Scientist: The target is an IPT/TIG domain-containing protein from Streptomyces: MPASHPAGDARDTPCSHGTRTTHGPTHHYTYLAVPAVSSLNPSSGPALGGTAVTLTGSGLTYADEVRFGSVPVPFTAVSDTQIIAVAPAGVPGTVTVVVRTPAGTASGIPYQYVT
The starting antibody Fv, numbered sequentially along each chain, is: VH: EVQLQQSGPELVKPGASVKMSCKASGYYLFPMQSHWVKQKPGQGLEWIGYILPILGITKYNEKFKGKATLTSDKSSSTAYMELSSLTSEDSAVYYCARGNPPKYWGQGTLVTVSA VL: DIVMTQSPATLSVTPGDRVSLSCRASQSVILFLHWYRQKSHESPRLLIKYAFVLESGIPSRFSGSGSGSDFTLSINSVEPEDVGVYYCQNYDFDRSTFGSGTKLEIK
How does it sit?

Colleague: All structures and outcomes here are computed, not measured. Heavy-chain Y27, Y28 and P31 gather around target P74, with P31 also against target F75 and V86. Heavy-chain I54 and L55 cover target I84, while Q33 and N100 hydrogen-bond to the target's A77 backbone. Light-chain L31, F32 and Y50 meet the target's T61–Y62 loop.

Scientist: True or false: heavy-chain P31R with light-chain L31F and Y50D is predicted to favor binding.

Colleague: False; it strongly disfavors it, and no reliable pose emerges. Arginine may be too long and charged for proline's nonpolar site, and Y50D removes a ring lying against target T61 and Y62.

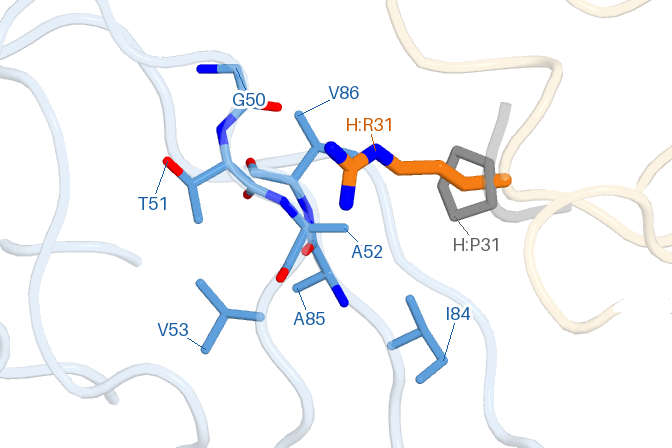
Heavy-chain P31R overlaid on the baseline pose near target I84 and V86, with the old side chain gray, the new orange and the target blue. Dashes in these pictures mark polar contacts in a single prediction; the description keeps to bonds found in a majority of the models.

Scientist: Do heavy-chain Y28H, P31R, I57R and N100S weaken or strengthen the predicted grip?

Colleague: They weaken it greatly, leaving the placement uncertain. P31R recurs, but serine may also be too short for N100's bond to target A77.

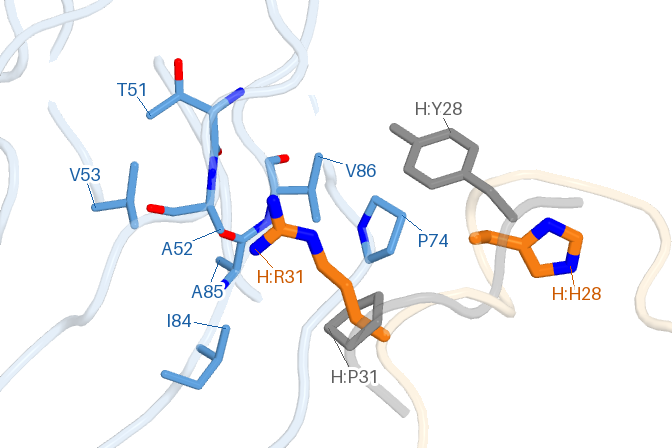
Heavy-chain P31R and Y28H overlaid on the baseline pose near target P74 and V86.

Scientist: Do heavy-chain P31Y and I57A with light-chain F52N make the modelled binder stickier?

Colleague: No, far less sticky, with no dependable pose. Tyrosine is uncharged, so bulk alone could be a problem at heavy-chain 31, though F52N also removes a ring touching target H23.

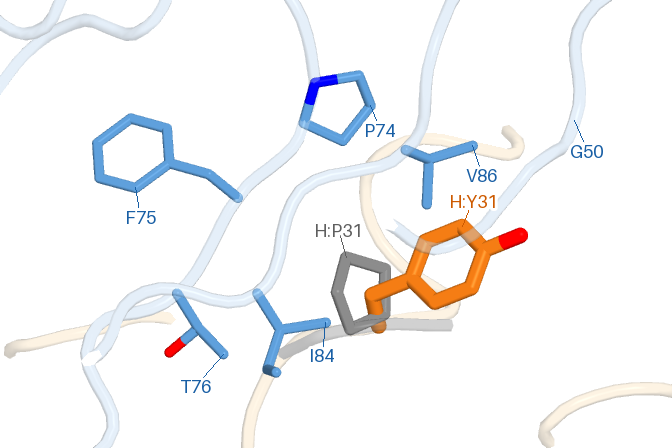
Heavy-chain P31Y overlaid on the baseline pose near target P74, F75 and V86.

Scientist: Are heavy-chain P31A and Q33P with light-chain F32H expected to enhance or reduce affinity?

Colleague: Expected to enhance it, so this becomes the baseline. Heavy-chain A31 trades proline's packing for a backbone hydrogen bond to target T76. P33 loses glutamine's hydrogen bonds but stays against T76, and light-chain H32 only grazes target T61 and Y62. The pose shifts, bringing heavy-chain M32 onto target P74 and I54 onto target A52. A closer backbone fit may help, but no swap is tested alone.

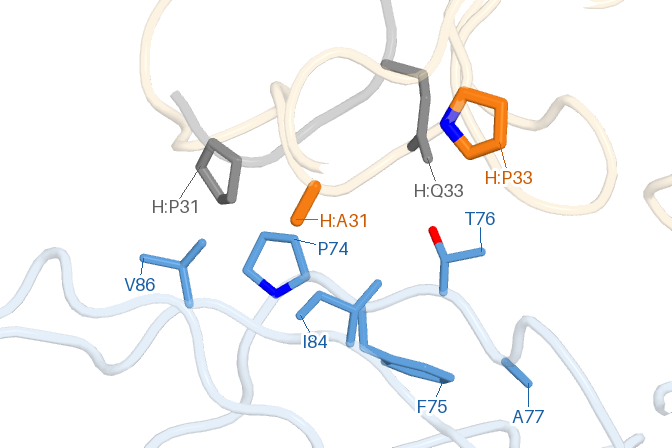
Heavy-chain P31A and Q33P beside target P74, F75 and T76.

Scientist: Is predicted binding impaired by heavy-chain L29D and M32D?

Colleague: Yes, severely, and the pose becomes unreliable. L29 has no lasting target contact, whereas M32 rests on target P74, so replacing that nonpolar contact with a charge is the likelier cause.

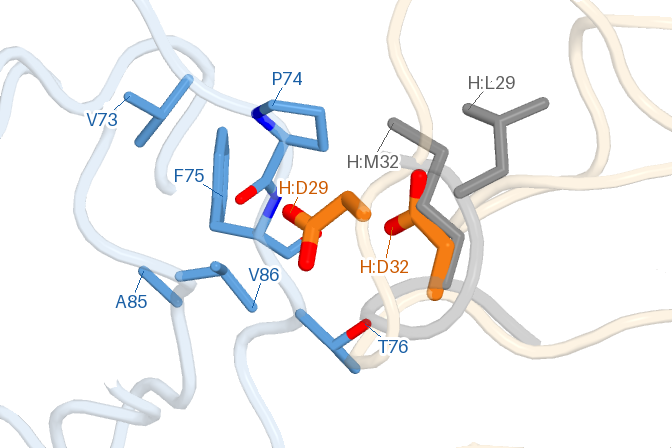
Heavy-chain M32D and L29D overlaid on the baseline pose near target P74 and F75.

Scientist: True or false: heavy-chain Y27S and A31N would favor binding in the prediction.

Colleague: False; they disfavor it sharply, with no convincing placement. Serine removes a ring from target P74, and asparagine may crowd the spot where heavy-chain A31 bonds to target T76.

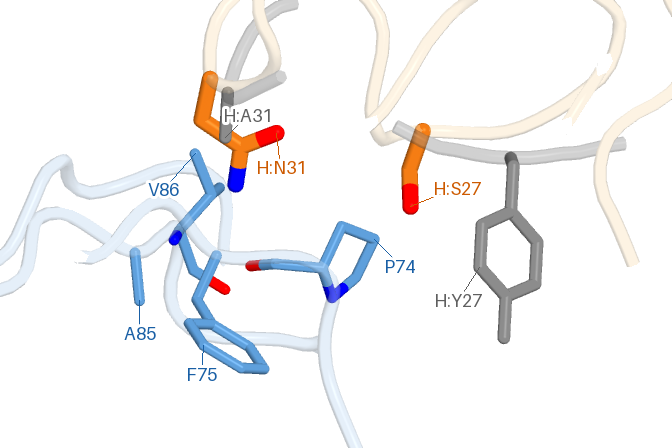
Heavy-chain A31N and Y27S overlaid on the baseline pose near target P74 and V86.

Scientist: Do heavy-chain L29D and M32D, joined by light-chain Y91L, loosen or tighten the modelled grip?

Colleague: They loosen it greatly, again without a trustworthy pose. Light-chain Y91 makes no consistent target contact, and changing it doesn't rescue the aspartate pair.

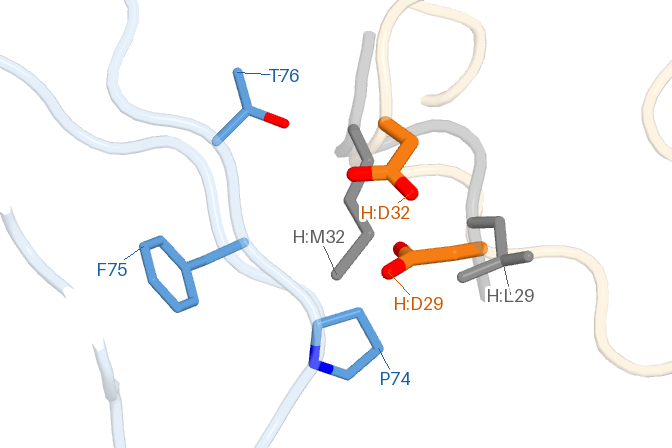
Heavy-chain M32D and L29D near target P74, F75 and T76.

Scientist: Is the binder predicted to be stickier with heavy-chain L55I and light-chain D92S and F93A?

Colleague: No, much less sticky, and its position is unresolved. Heavy-chain L55 only brushes the target and light-chain D92 has no steady contact. Light-chain F93 covers target T76 and V78, so losing its ring is the leading suspect.

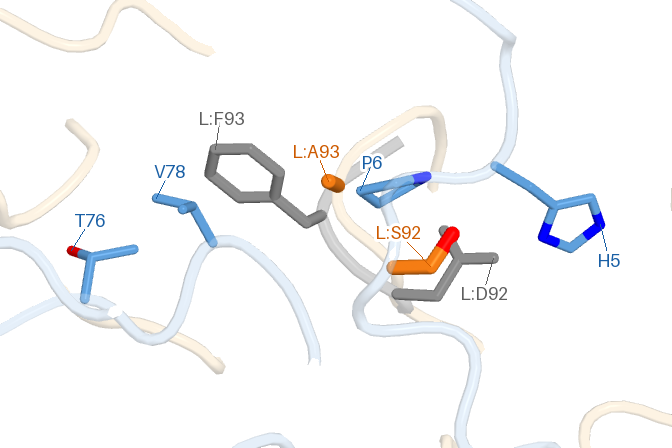
Light-chain F93A and D92S overlaid on the baseline pose near target T76 and V78.

Scientist: Are light-chain F52I and R95N expected to raise or lower affinity?

Colleague: Expected to lower it. F52 lies against target H23 and P102, but isoleucine holds neither, and the pose shifts. Light-chain 95 has no stable contact either way, which points toward the lost ring.

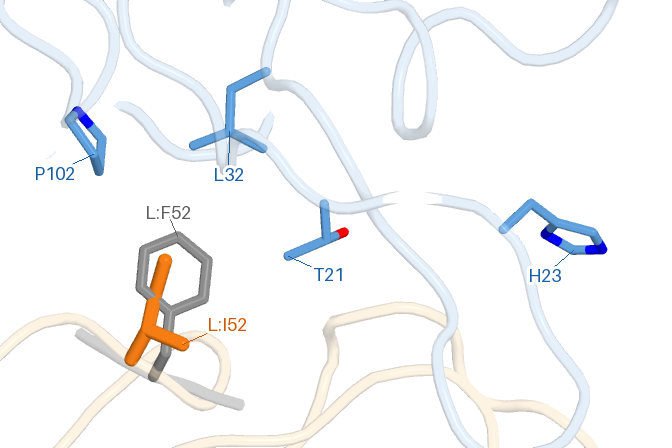
Light-chain F52I near target H23, L32 and P102.

Scientist: Is modelled binding impaired by heavy-chain Y27I with light-chain H32L and F52Y?

Colleague: Yes, impaired. Light-chain L32 gains packing on target Y62, and Y52 leaves target H23 and P102 to hydrogen-bond with target H28. But heavy-chain I27 scarcely reaches target P74, and the shifted pose loses heavy-chain A31's bond to target T76. The new contacts apparently don't compensate.

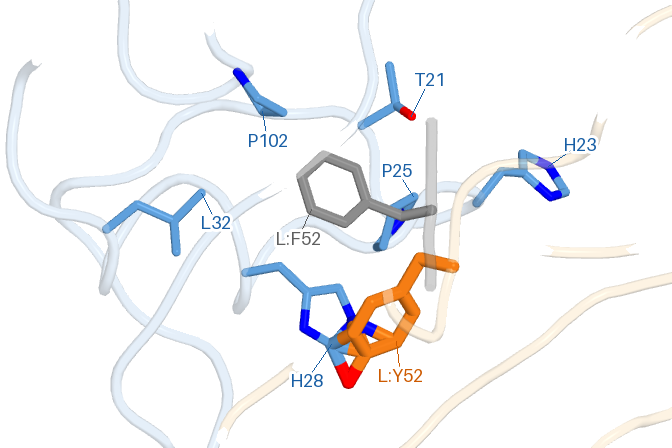
Light-chain F52Y near target H23, H28 and P102.

Scientist: True or false: heavy-chain I54Y and N100H with light-chain R95S are predicted to favor binding.

Colleague: False; they heavily disfavor it, and no clear pose remains. Tyrosine may overfill isoleucine's place on target A52 and I84, while histidine may not reproduce asparagine's bond to the target's A77 backbone.

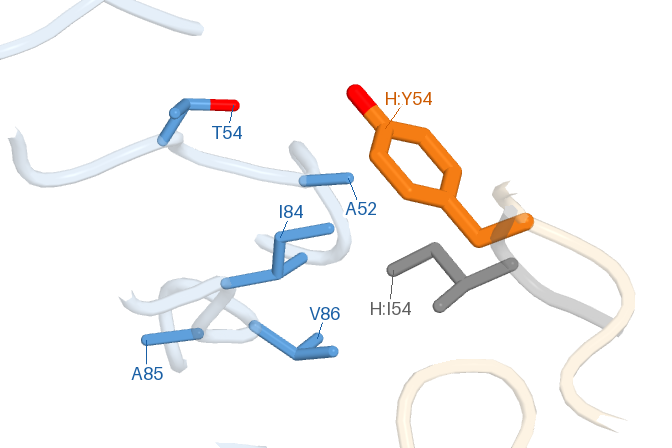
Heavy-chain I54Y near target A52, I84 and V86.

Scientist: Do heavy-chain P53A, I57K and P101T with light-chain L54R weaken or strengthen the computed grip?

Colleague: They strengthen it, and all carry into the new baseline. None makes steady target contact before or after, so the contacts don't directly explain the gain. Replacing prolines may let the loops resettle. Heavy-chain A31 gains target P74, L52 gains target T76 as P33 leaves it, and N100 moves its backbone bond from target A77 to F75.

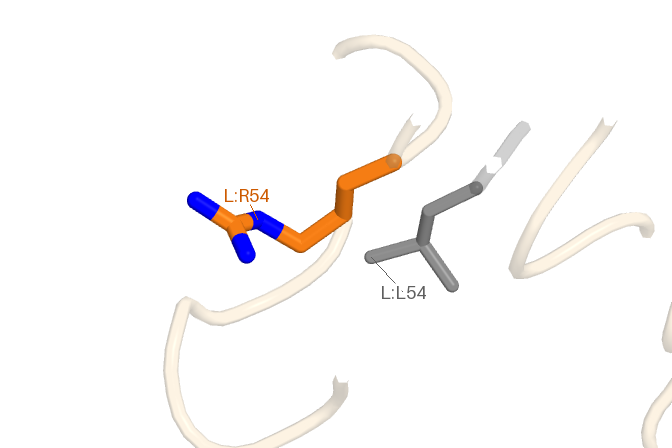
Light-chain L54R, with no target residue close enough to draw.

Scientist: Do heavy-chain A31D with light-chain Y50L and F52H make it stickier in the prediction?

Colleague: No, far less sticky, with no credible pose. Aspartate brings charge beside target P74. Light-chain Y50L removes a ring from target Y62 and D64, plus a bond to the target's A63 backbone, and F52H puts a more polar ring at target P102. Any could contribute.

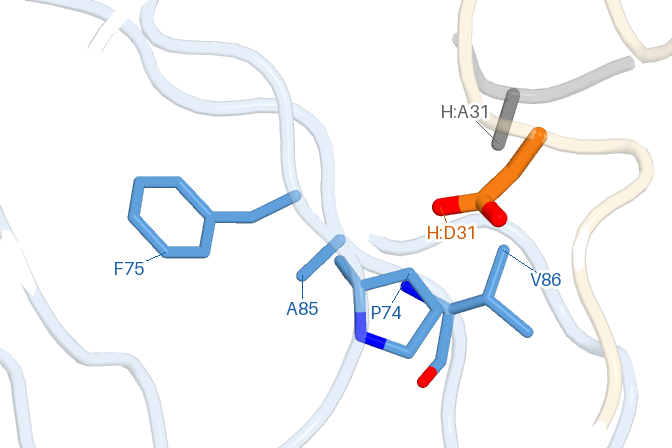
Heavy-chain A31D near target P74, F75 and V86.

Scientist: Are heavy-chain Y28F and L29D expected to enhance or reduce affinity?

Colleague: Expected to enhance it, and both join the baseline. F28 keeps tyrosine's packing on target G50 and V86 without its bond to the G50 backbone, so the hydroxyl looks dispensable. D29 only skims target P74, where leucine packs in the previous baseline, and the shifted pose returns heavy-chain P33 to target T76. Tolerance of L29D here casts more suspicion on M32D earlier, although the background differs.

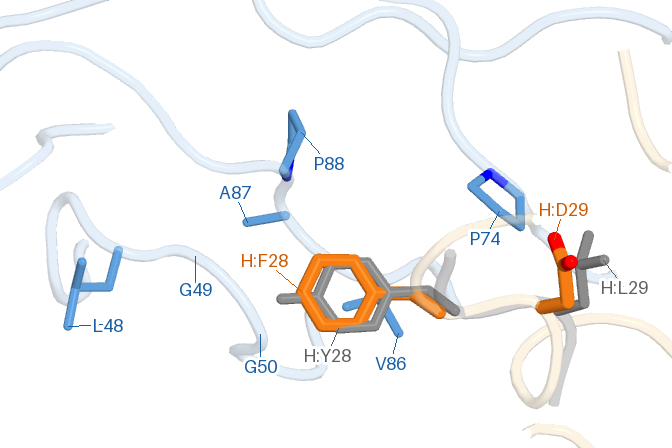
Heavy-chain Y28F and L29D near target G50, P74 and V86.

Scientist: Is predicted binding impaired by heavy-chain Y27F and N100K with light-chain L31D?

Colleague: Yes, badly, leaving no well-defined pose. Heavy-chain Y27 hardly meets target P74 now, so the other swaps look more responsible. Lysine may not mimic N100's bonds to the target's F75 and A77 backbone, and light-chain L31D puts charge where leucine lies against target L32 and Y62.

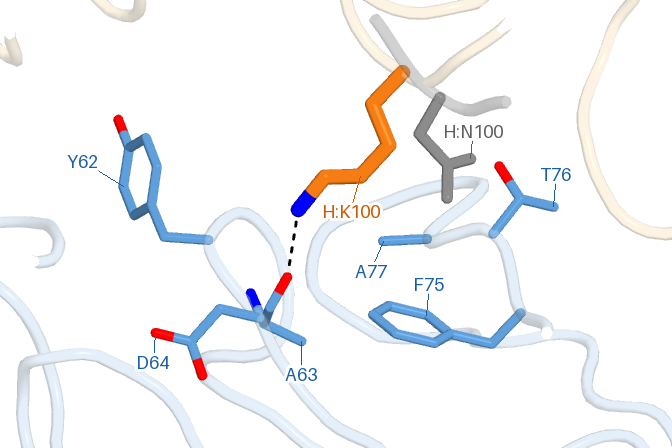
Heavy-chain N100K near target F75, T76 and A77.

Scientist: Which design comes out best overall?

Colleague: The one with heavy-chain Y28F, L29D, P31A, Q33P, P53A, I57K and P101T, plus light-chain F32H and L54R. It is predicted to bind far better than the start, though confidence in its interface is only moderate.
Its sequence is: VH: EVQLQQSGPELVKPGASVKMSCKASGYFDFAMPSHWVKQKPGQGLEWIGYILAILGKTKYNEKFKGKATLTSDKSSSTAYMELSSLTSEDSAVYYCARGNTPKYWGQGTLVTVSA VL: DIVMTQSPATLSVTPGDRVSLSCRASQSVILHLHWYRQKSHESPRLLIKYAFVRESGIPSRFSGSGSGSDFTLSINSVEPEDVGVYYCQNYDFDRSTFGSGTKLEIK

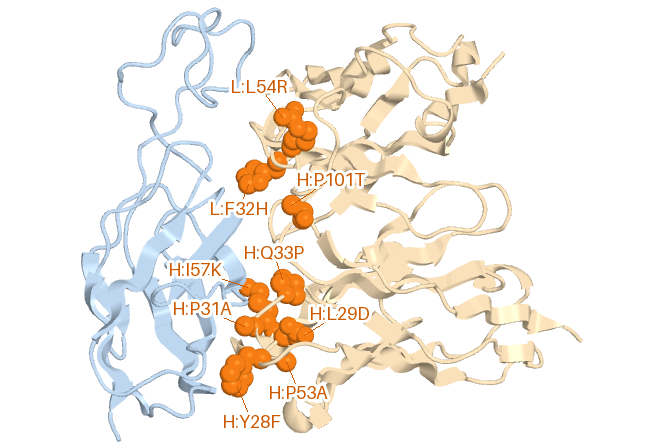
The final complex, with the target pale blue, the binder pale orange and side chains differing from the start as orange spheres.

Scientist: So what does this target want from a binder?

Colleague: The predictions favor mostly nonpolar cover over target P74, T76, I84 and V86, with hydrogen bonds to the target's F75–A77 backbone. On the heavy chain, that means small A31, aromatic F28 and F30, nonpolar M32, P33, L52, I54 and L55, and N100's amide. On the light chain, they favor L31 and Y50 against target Y62, and phenylalanines at 52 for target P102 and at 93 for target T76 and V78.

They argue against bulk or charge at heavy-chain 31, aspartate at heavy-chain 32, replacing heavy-chain N100, and stripping those light-chain rings. Charge seems better tolerated at the margins, as at heavy-chain 29 and 57 and light-chain 54. Because the swaps come in groups, each preference remains an inference.